Engineer: A tryptophan, paired with another next to it, marks the site on our target, the Pathogenicity locus protein from Methanosarcinaceae.

The target sequence is: MSGSKKEETLKELMQMPGFGKKSAEQLWDLGIRSISELKERDPELMYLELIDLRGRHIDRCVLYGFREAVYYASHKNPEPDLLKWWNWSDKNMEKKKNEKK

The starting minibinder, 89 residues long, is: SEEEELADMLRQLREVLAGDRNIRRRSGEVFRILAGLVTYFVDYGSLEEIPEFLQFVRRELRADGVSERNIDRAIRIARRDLERIFRNR

This is the structural model for those sequences.
């Protein structure tokens, strides 16, 4: 994909709250080319794949951002609180599972 | 620079957590989590989000067993330095 196609993709990915150029490029490196493609992805596997790609430790907050991104892509009217990446911590994931039940 | 401000904030936070009797041998792990939260917030947060973010950080530190005295110290450091970083942008 050309440089202009990459920049268009990055601009789209950066529409997600909390996603700047660095995190959008992480998604690009994982092969993500649009927000809608995130609907089919598992954020836990994305995080592990990124670790493998970089060959080093990746801060767990990146996983929280991936959880937010998949949520954003999967919901027409996302809840504002769930567009804050820190609310996707492991503790908050347990809370969400209990609330769904 | 912003990077130097962040590094100095993180050093102070590490010292606060390292001195906490409740989390002694786990202080490095607790610090690594806190450092990640703060670093990510610097990259993607905003000035008006600081109060809500710090409420979240307080809850996380409390859940990790940090003493209230050291939670207060950590929050004071983070609020001061995060506000400085965002206001200088």

Analyst: Every structure and binding outcome here is a model's prediction, presumably a reasonable guess, but not a measurement. The starting design has no reliable placement on the target.

Engineer: Is binding lower or higher after the binder mutations F41Y and F56L?

Analyst: Predicted binding is lower. Helix 2 gains a hydroxyl at 41 and helix 3 loses a ring at 56. Neither design docks convincingly, so contacts cannot explain the decline. The start remains the running best.

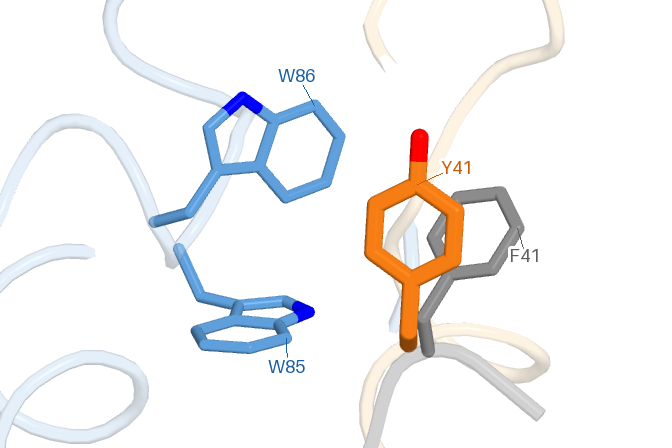
F41Y with target W85 and W86, showing the old side chain in gray, the new one in orange and target residues in blue. The close-ups each come from a single predicted structure, whose polar contacts are dashed; only those that persist from model to model count as bonds in the text.

Engineer: Does the design with L37W and E52M bind more tightly or more loosely than the running best?

Analyst: More loosely, by prediction. Helix 2 takes on a bulky indole and helix 3 gives up a negative charge. The placement stays uncertain, leaving no contacts to interpret.

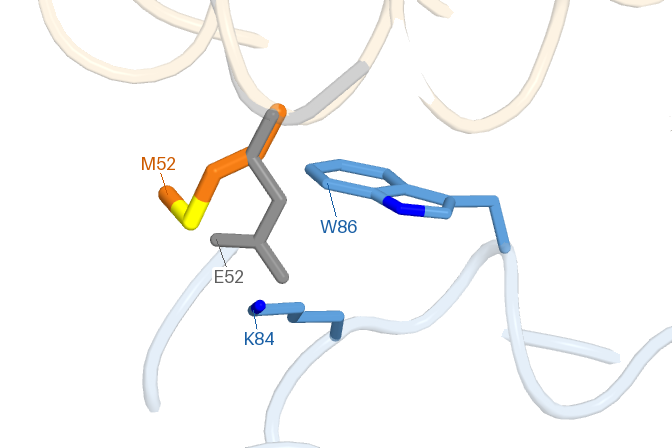
E52M with target K84 and W86, the old binder laid onto the new pose.

Engineer: Do V16I, Y44N and V57L reduce the binder's hold?

Analyst: No, the predicted hold becomes far firmer, and a defined interface appears. N44, in helix 2, rests against target G18 and hydrogen-bonds to the target's G20 backbone and S23. A short amide plausibly suits this glycine-rich loop better than a large ring. I16 and L57 make no consistent target contact but might adjust internal packing, so the credit cannot be divided. All three carry forward.

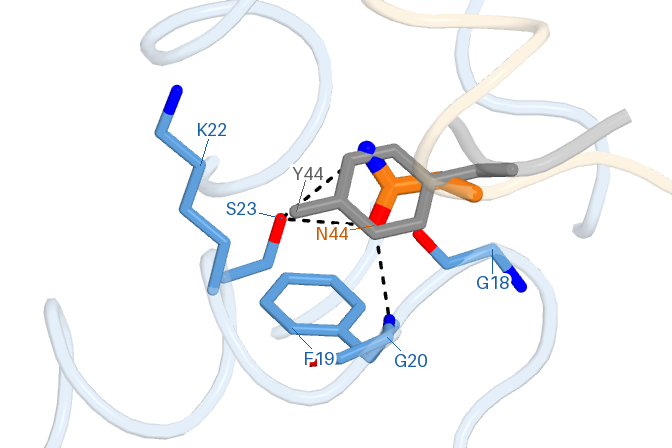
Y44N with target G18, F19, G20, K22 and S23.

Engineer: If we introduce E49F, E52Q and F53Y, should the binder improve?

Analyst: No, expect a large decline. In the running best, these helix 3 residues all touch target W86, while E52 forms a salt bridge with target K84 and F53 also meets target W85. The new design has no settled position. Removing acids near a lysine may hurt, as may adding a hydroxyl against the tryptophans.

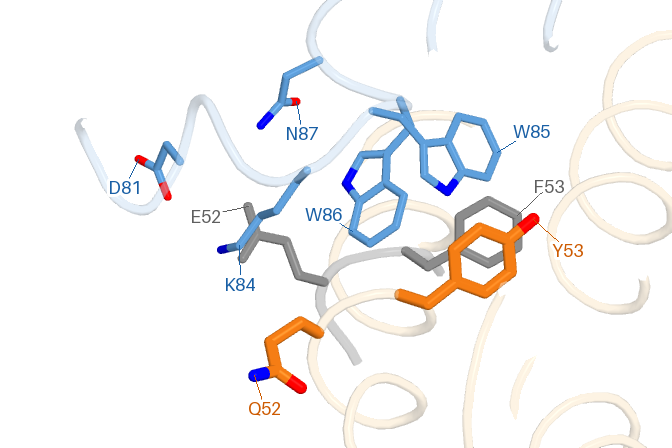
E52Q and F53Y with target D81, K84, W85 and W86.

Engineer: Is binding lower or higher after Y40F, F56R and E60N?

Analyst: Far lower in the prediction, with no dependable placement. Beforehand, Y40 in helix 2 hydrogen-bonds to target S23 and nestles against target C61, V62 and W85. F56 lies on target W86, and E60 grazes target K91. The lost hydroxyl or the new charge at 56 could each contribute.

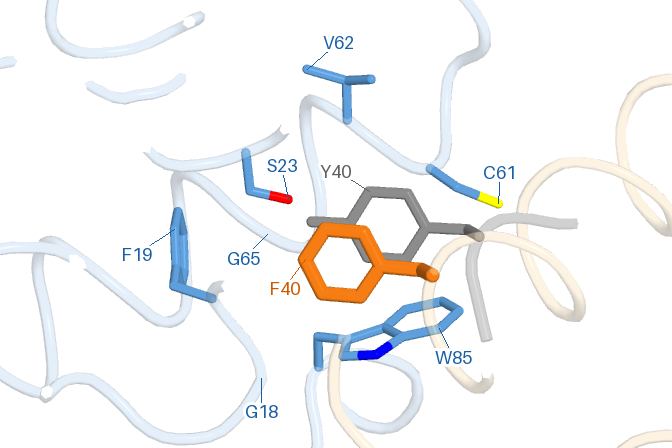
Y40F with target S23, C61, V62 and W85.

Engineer: Does the Y40R and E60P design bind more tightly or more loosely?

Analyst: Far more loosely, as modelled, and the docking becomes uncertain. Arginine brings a charge where tyrosine covers a largely nonpolar patch. Proline replaces a residue that only brushes target K91, but it may distort helix 3.

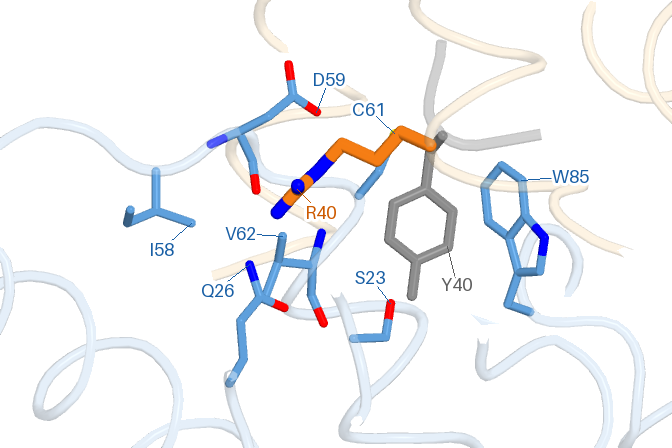
Y40R with target S23, D59, C61, V62 and W85, the variant laid onto the earlier design's pose.

Engineer: Do L37E and A63S weaken the hold?

Analyst: No, the computed hold is firmer. In helix 3, A63 scarcely reaches target K91, whereas S63 hydrogen-bonds to it. In helix 2, E37 keeps leucine's contact with target C61 but loses target W85. The new hydrogen bond is a plausible reason, though neither mutation appears alone. Both join the running best.

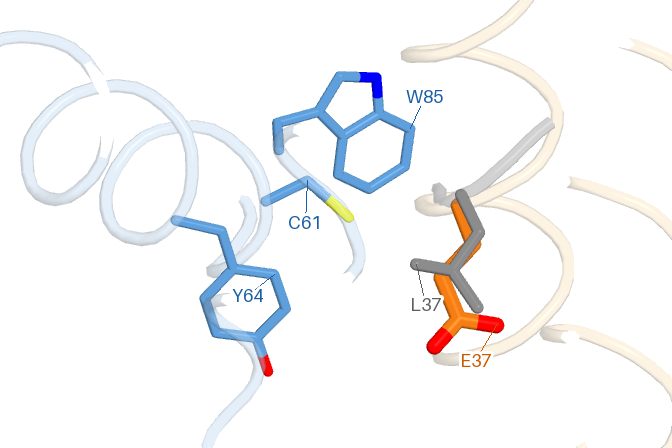
L37E with target C61, Y64 and W85.

Engineer: Should we expect an improvement from E37A and F53L?

Analyst: No, expect a decline. E37 sits against target C61, while alanine only skims target D59, C61 and W85. L53 keeps target W85 but loses the contact phenylalanine makes with target W86. Both smaller side chains probably leave the interface less well filled.

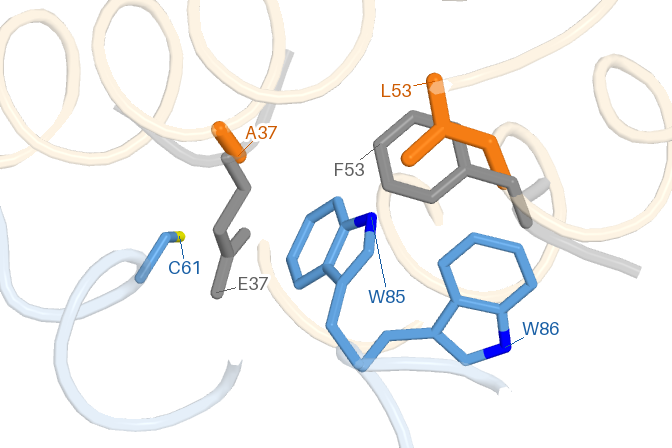
F53L and E37A with target C61, W85 and W86.

Engineer: Is binding lower or higher with Y40M and N44Q?

Analyst: It is predicted to be lower. M40 retains target C61 and W85 but loses target V62. Q44 retains target G18 and S23 but loses the hydrogen bond to the target's G20 backbone, perhaps because its amide reaches too far. Elsewhere, binder E37 gains target W85 as binder F41 loses it, and binder F56 picks up target S89.

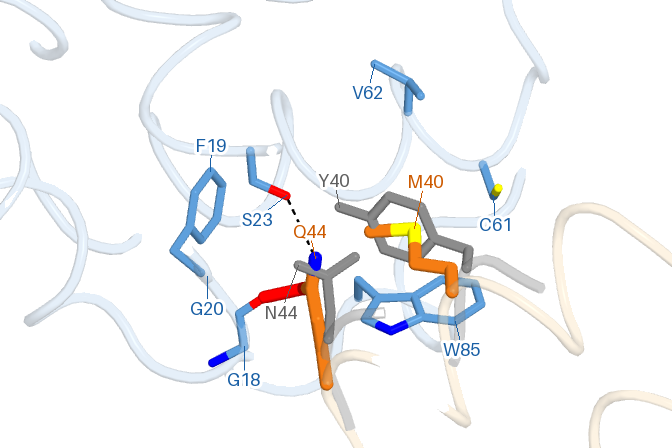
Y40M and N44Q with target G18, G20, S23, C61, V62 and W85.

Engineer: With G36N and F53Y, is binding tighter or looser than in the running best?

Analyst: Far looser, the prediction says. G36, in helix 2, lightly touches target D59 and C61, while N36 lies against that aspartate and hydrogen-bonds to it. Y53 keeps both target tryptophans. These contacts do not explain the loss, though crowding at 36 or a buried hydroxyl at 53 might.

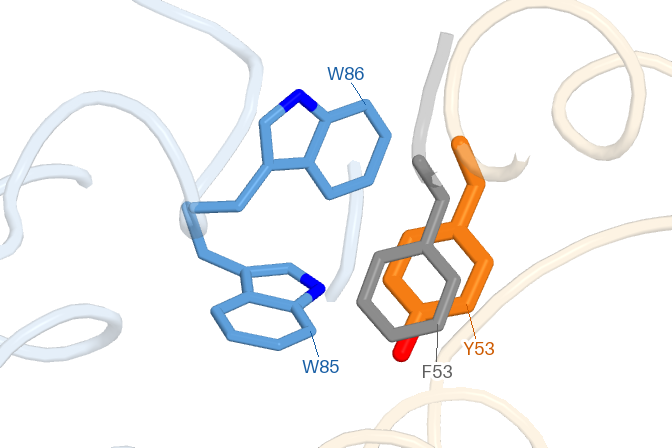
F53Y with target W85 and W86.

Engineer: Do E60I and D64H reduce the hold?

Analyst: Yes, the predicted hold is greatly reduced. In the running best, both helix 3 acids form salt bridges with target K91. Neither replacement is negatively charged, and the design no longer docks reliably, suggesting that charge pairing helps to position this helix.

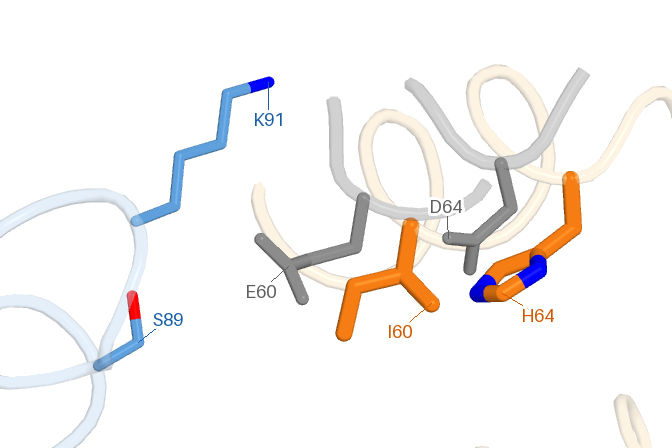
E60I and D64H with target S89 and K91.

Engineer: If we introduce E52A and R59H, should binding improve?

Analyst: No, expect no meaningful change. A52 still touches target K84 but gives up the salt bridge and the contact with target W86. It also removes a negative charge near target D81, which may compensate. H59 loses a faint contact with target N87, while binder F41 and E49 slip off target W85 and W86, respectively. The running best stays.

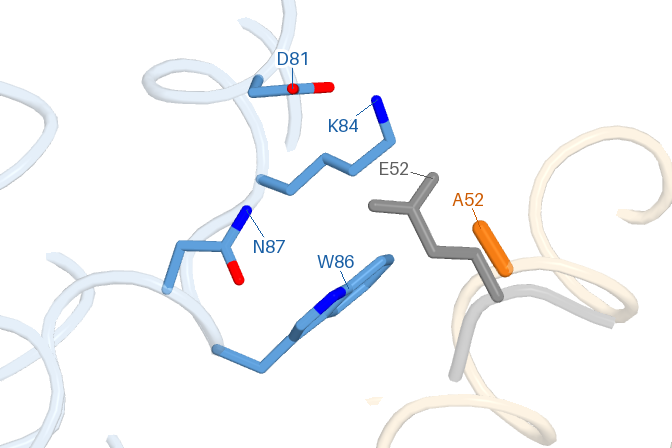
E52A with target D81, K84, W86 and N87.

Engineer: Is binding lower or higher after Y40F and E49R?

Analyst: Computed binding is far lower. F40 meets target C61, V62 and W85 just like Y40, which shows no hydrogen bond in this running best. R49 keeps target W86 and adds a hydrogen bond to the target's L83 backbone, and binder E52 is no longer close to target D81. The contacts leave the drop unexplained, although arginine may be unwelcome near target K84.

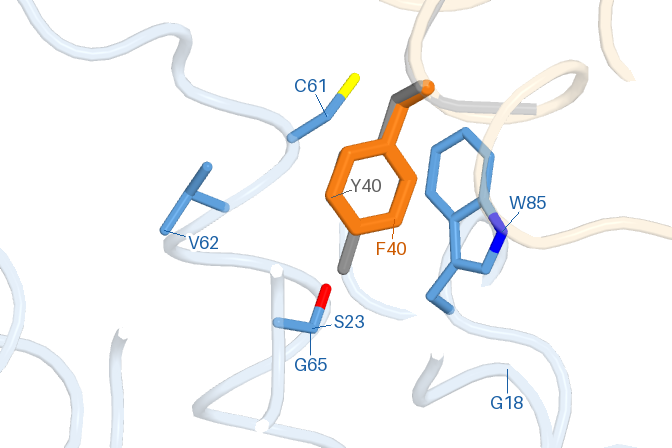
Y40F with target S23, C61, V62 and W85.

Engineer: Does the M9A and F56H design bind more tightly or more loosely?

Analyst: More tightly, by prediction. Position 9, in helix 1, has no lasting target contact either way. H56 lies against target W86 as phenylalanine does, so a smaller, more polar ring seems to fit. Binder E37 gains target W85, binder Y40 again hydrogen-bonds to target S23, and binder E49 trades target W86 for a salt bridge with target K84. This resettling may explain the gain, but either mutation could cause it. Both carry forward.

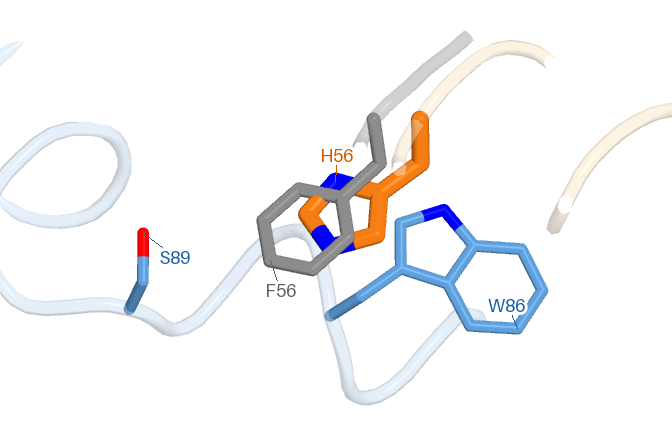
F56H with target W86 and S89.

Engineer: Do Y40D and D43E loosen the binder's hold?

Analyst: Yes, the modelled hold is far weaker, with no clear placement. Aspartate puts a short, charged side chain where the tyrosine ring covers target C61, V62 and W85, probably a poor match. D43E keeps its charge, but the extra length could disturb the salt bridge from helix 2 to target K22.

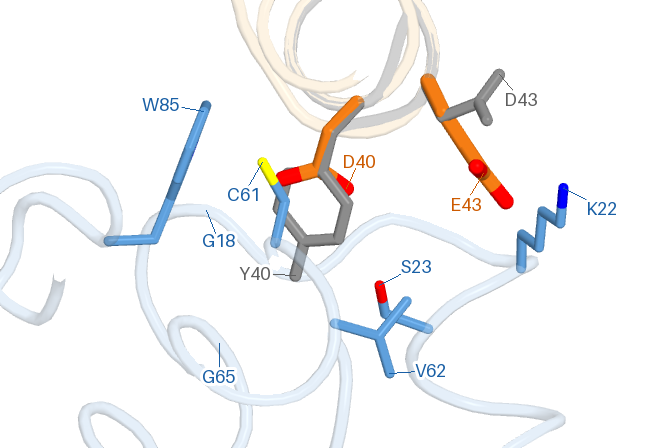
Y40D and D43E with target K22, S23, C61, V62 and W85, the variant laid onto the earlier design's pose.

Engineer: Should E37I and E52L improve the binder?

Analyst: No, expect a steep decline. I37 keeps target C61 but loses target W85. L52 stays on target W86, shedding both the salt bridge with target K84 and the like charge near target D81. Binder F41 also loses target W86. Since the design containing E52A tolerates losing that bridge, side-chain shape or the change at 37 seems the likelier cause.

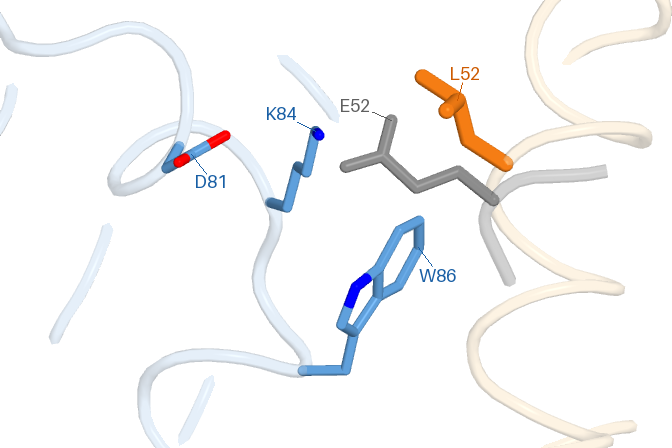
E52L with target D81, K84 and W86.

Engineer: Is binding lower or higher after E2D, E49Q and A78V?

Analyst: Lower, as predicted. Neutral Q49 loses the salt bridge with target K84 and only grazes target W86. That is the most visible explanation, although positions 2 and 78, off the interface in helices 1 and 4, could act through the fold.

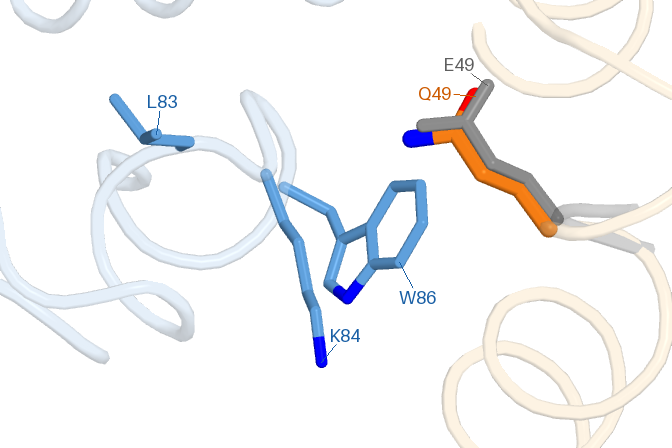
E49Q with target L83, K84 and W86.

Engineer: Which design is best overall?

Analyst: The one carrying M9A, V16I, L37E, Y44N, F56H, V57L and A63S. It has a confidently modelled interface and is predicted to bind far better than the start.

Its sequence is: SEEEELADALRQLREILAGDRNIRRRSGEVFRILAGEVTYFVDNGSLEEIPEFLQHLRRELRSDGVSERNIDRAIRIARRDLERIFRNR

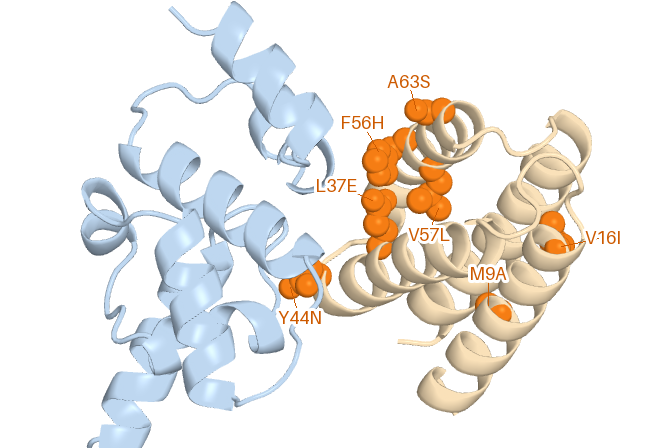
The whole final complex, with the target pale blue, the binder pale orange and side chains that differ from the start as orange spheres.

Engineer: What does this target want from a binder?

Analyst: The predictions favor rings against its tryptophans, bordered by polar partners, though the mutations come in groups and individual roles are inferred.

On binder helix 2, they favor tyrosine at 40, covering target C61, V62 and W85 with its hydroxyl toward target S23, and a short amide at 44 for the target's G20 backbone and S23. Glutamate at 37 lies along target C61 and W85, phenylalanine at 41 meets target W86, and aspartate at 43 pairs with target K22.

On helix 3, they favor phenylalanine at 53 across both tryptophans, histidine at 56 against target W86, an acid at 49 for target K84 and serine at 63 for target K91. The acids at 60 and 64 look worth keeping, although their salt bridges are not evident in the final interface. The acid at 52 seems more negotiable.

The predictions disfavor designs that replace tyrosine 40, lengthen 44, enlarge 36, put tyrosine or leucine at 53, or remove the negative charge at 49 or 60.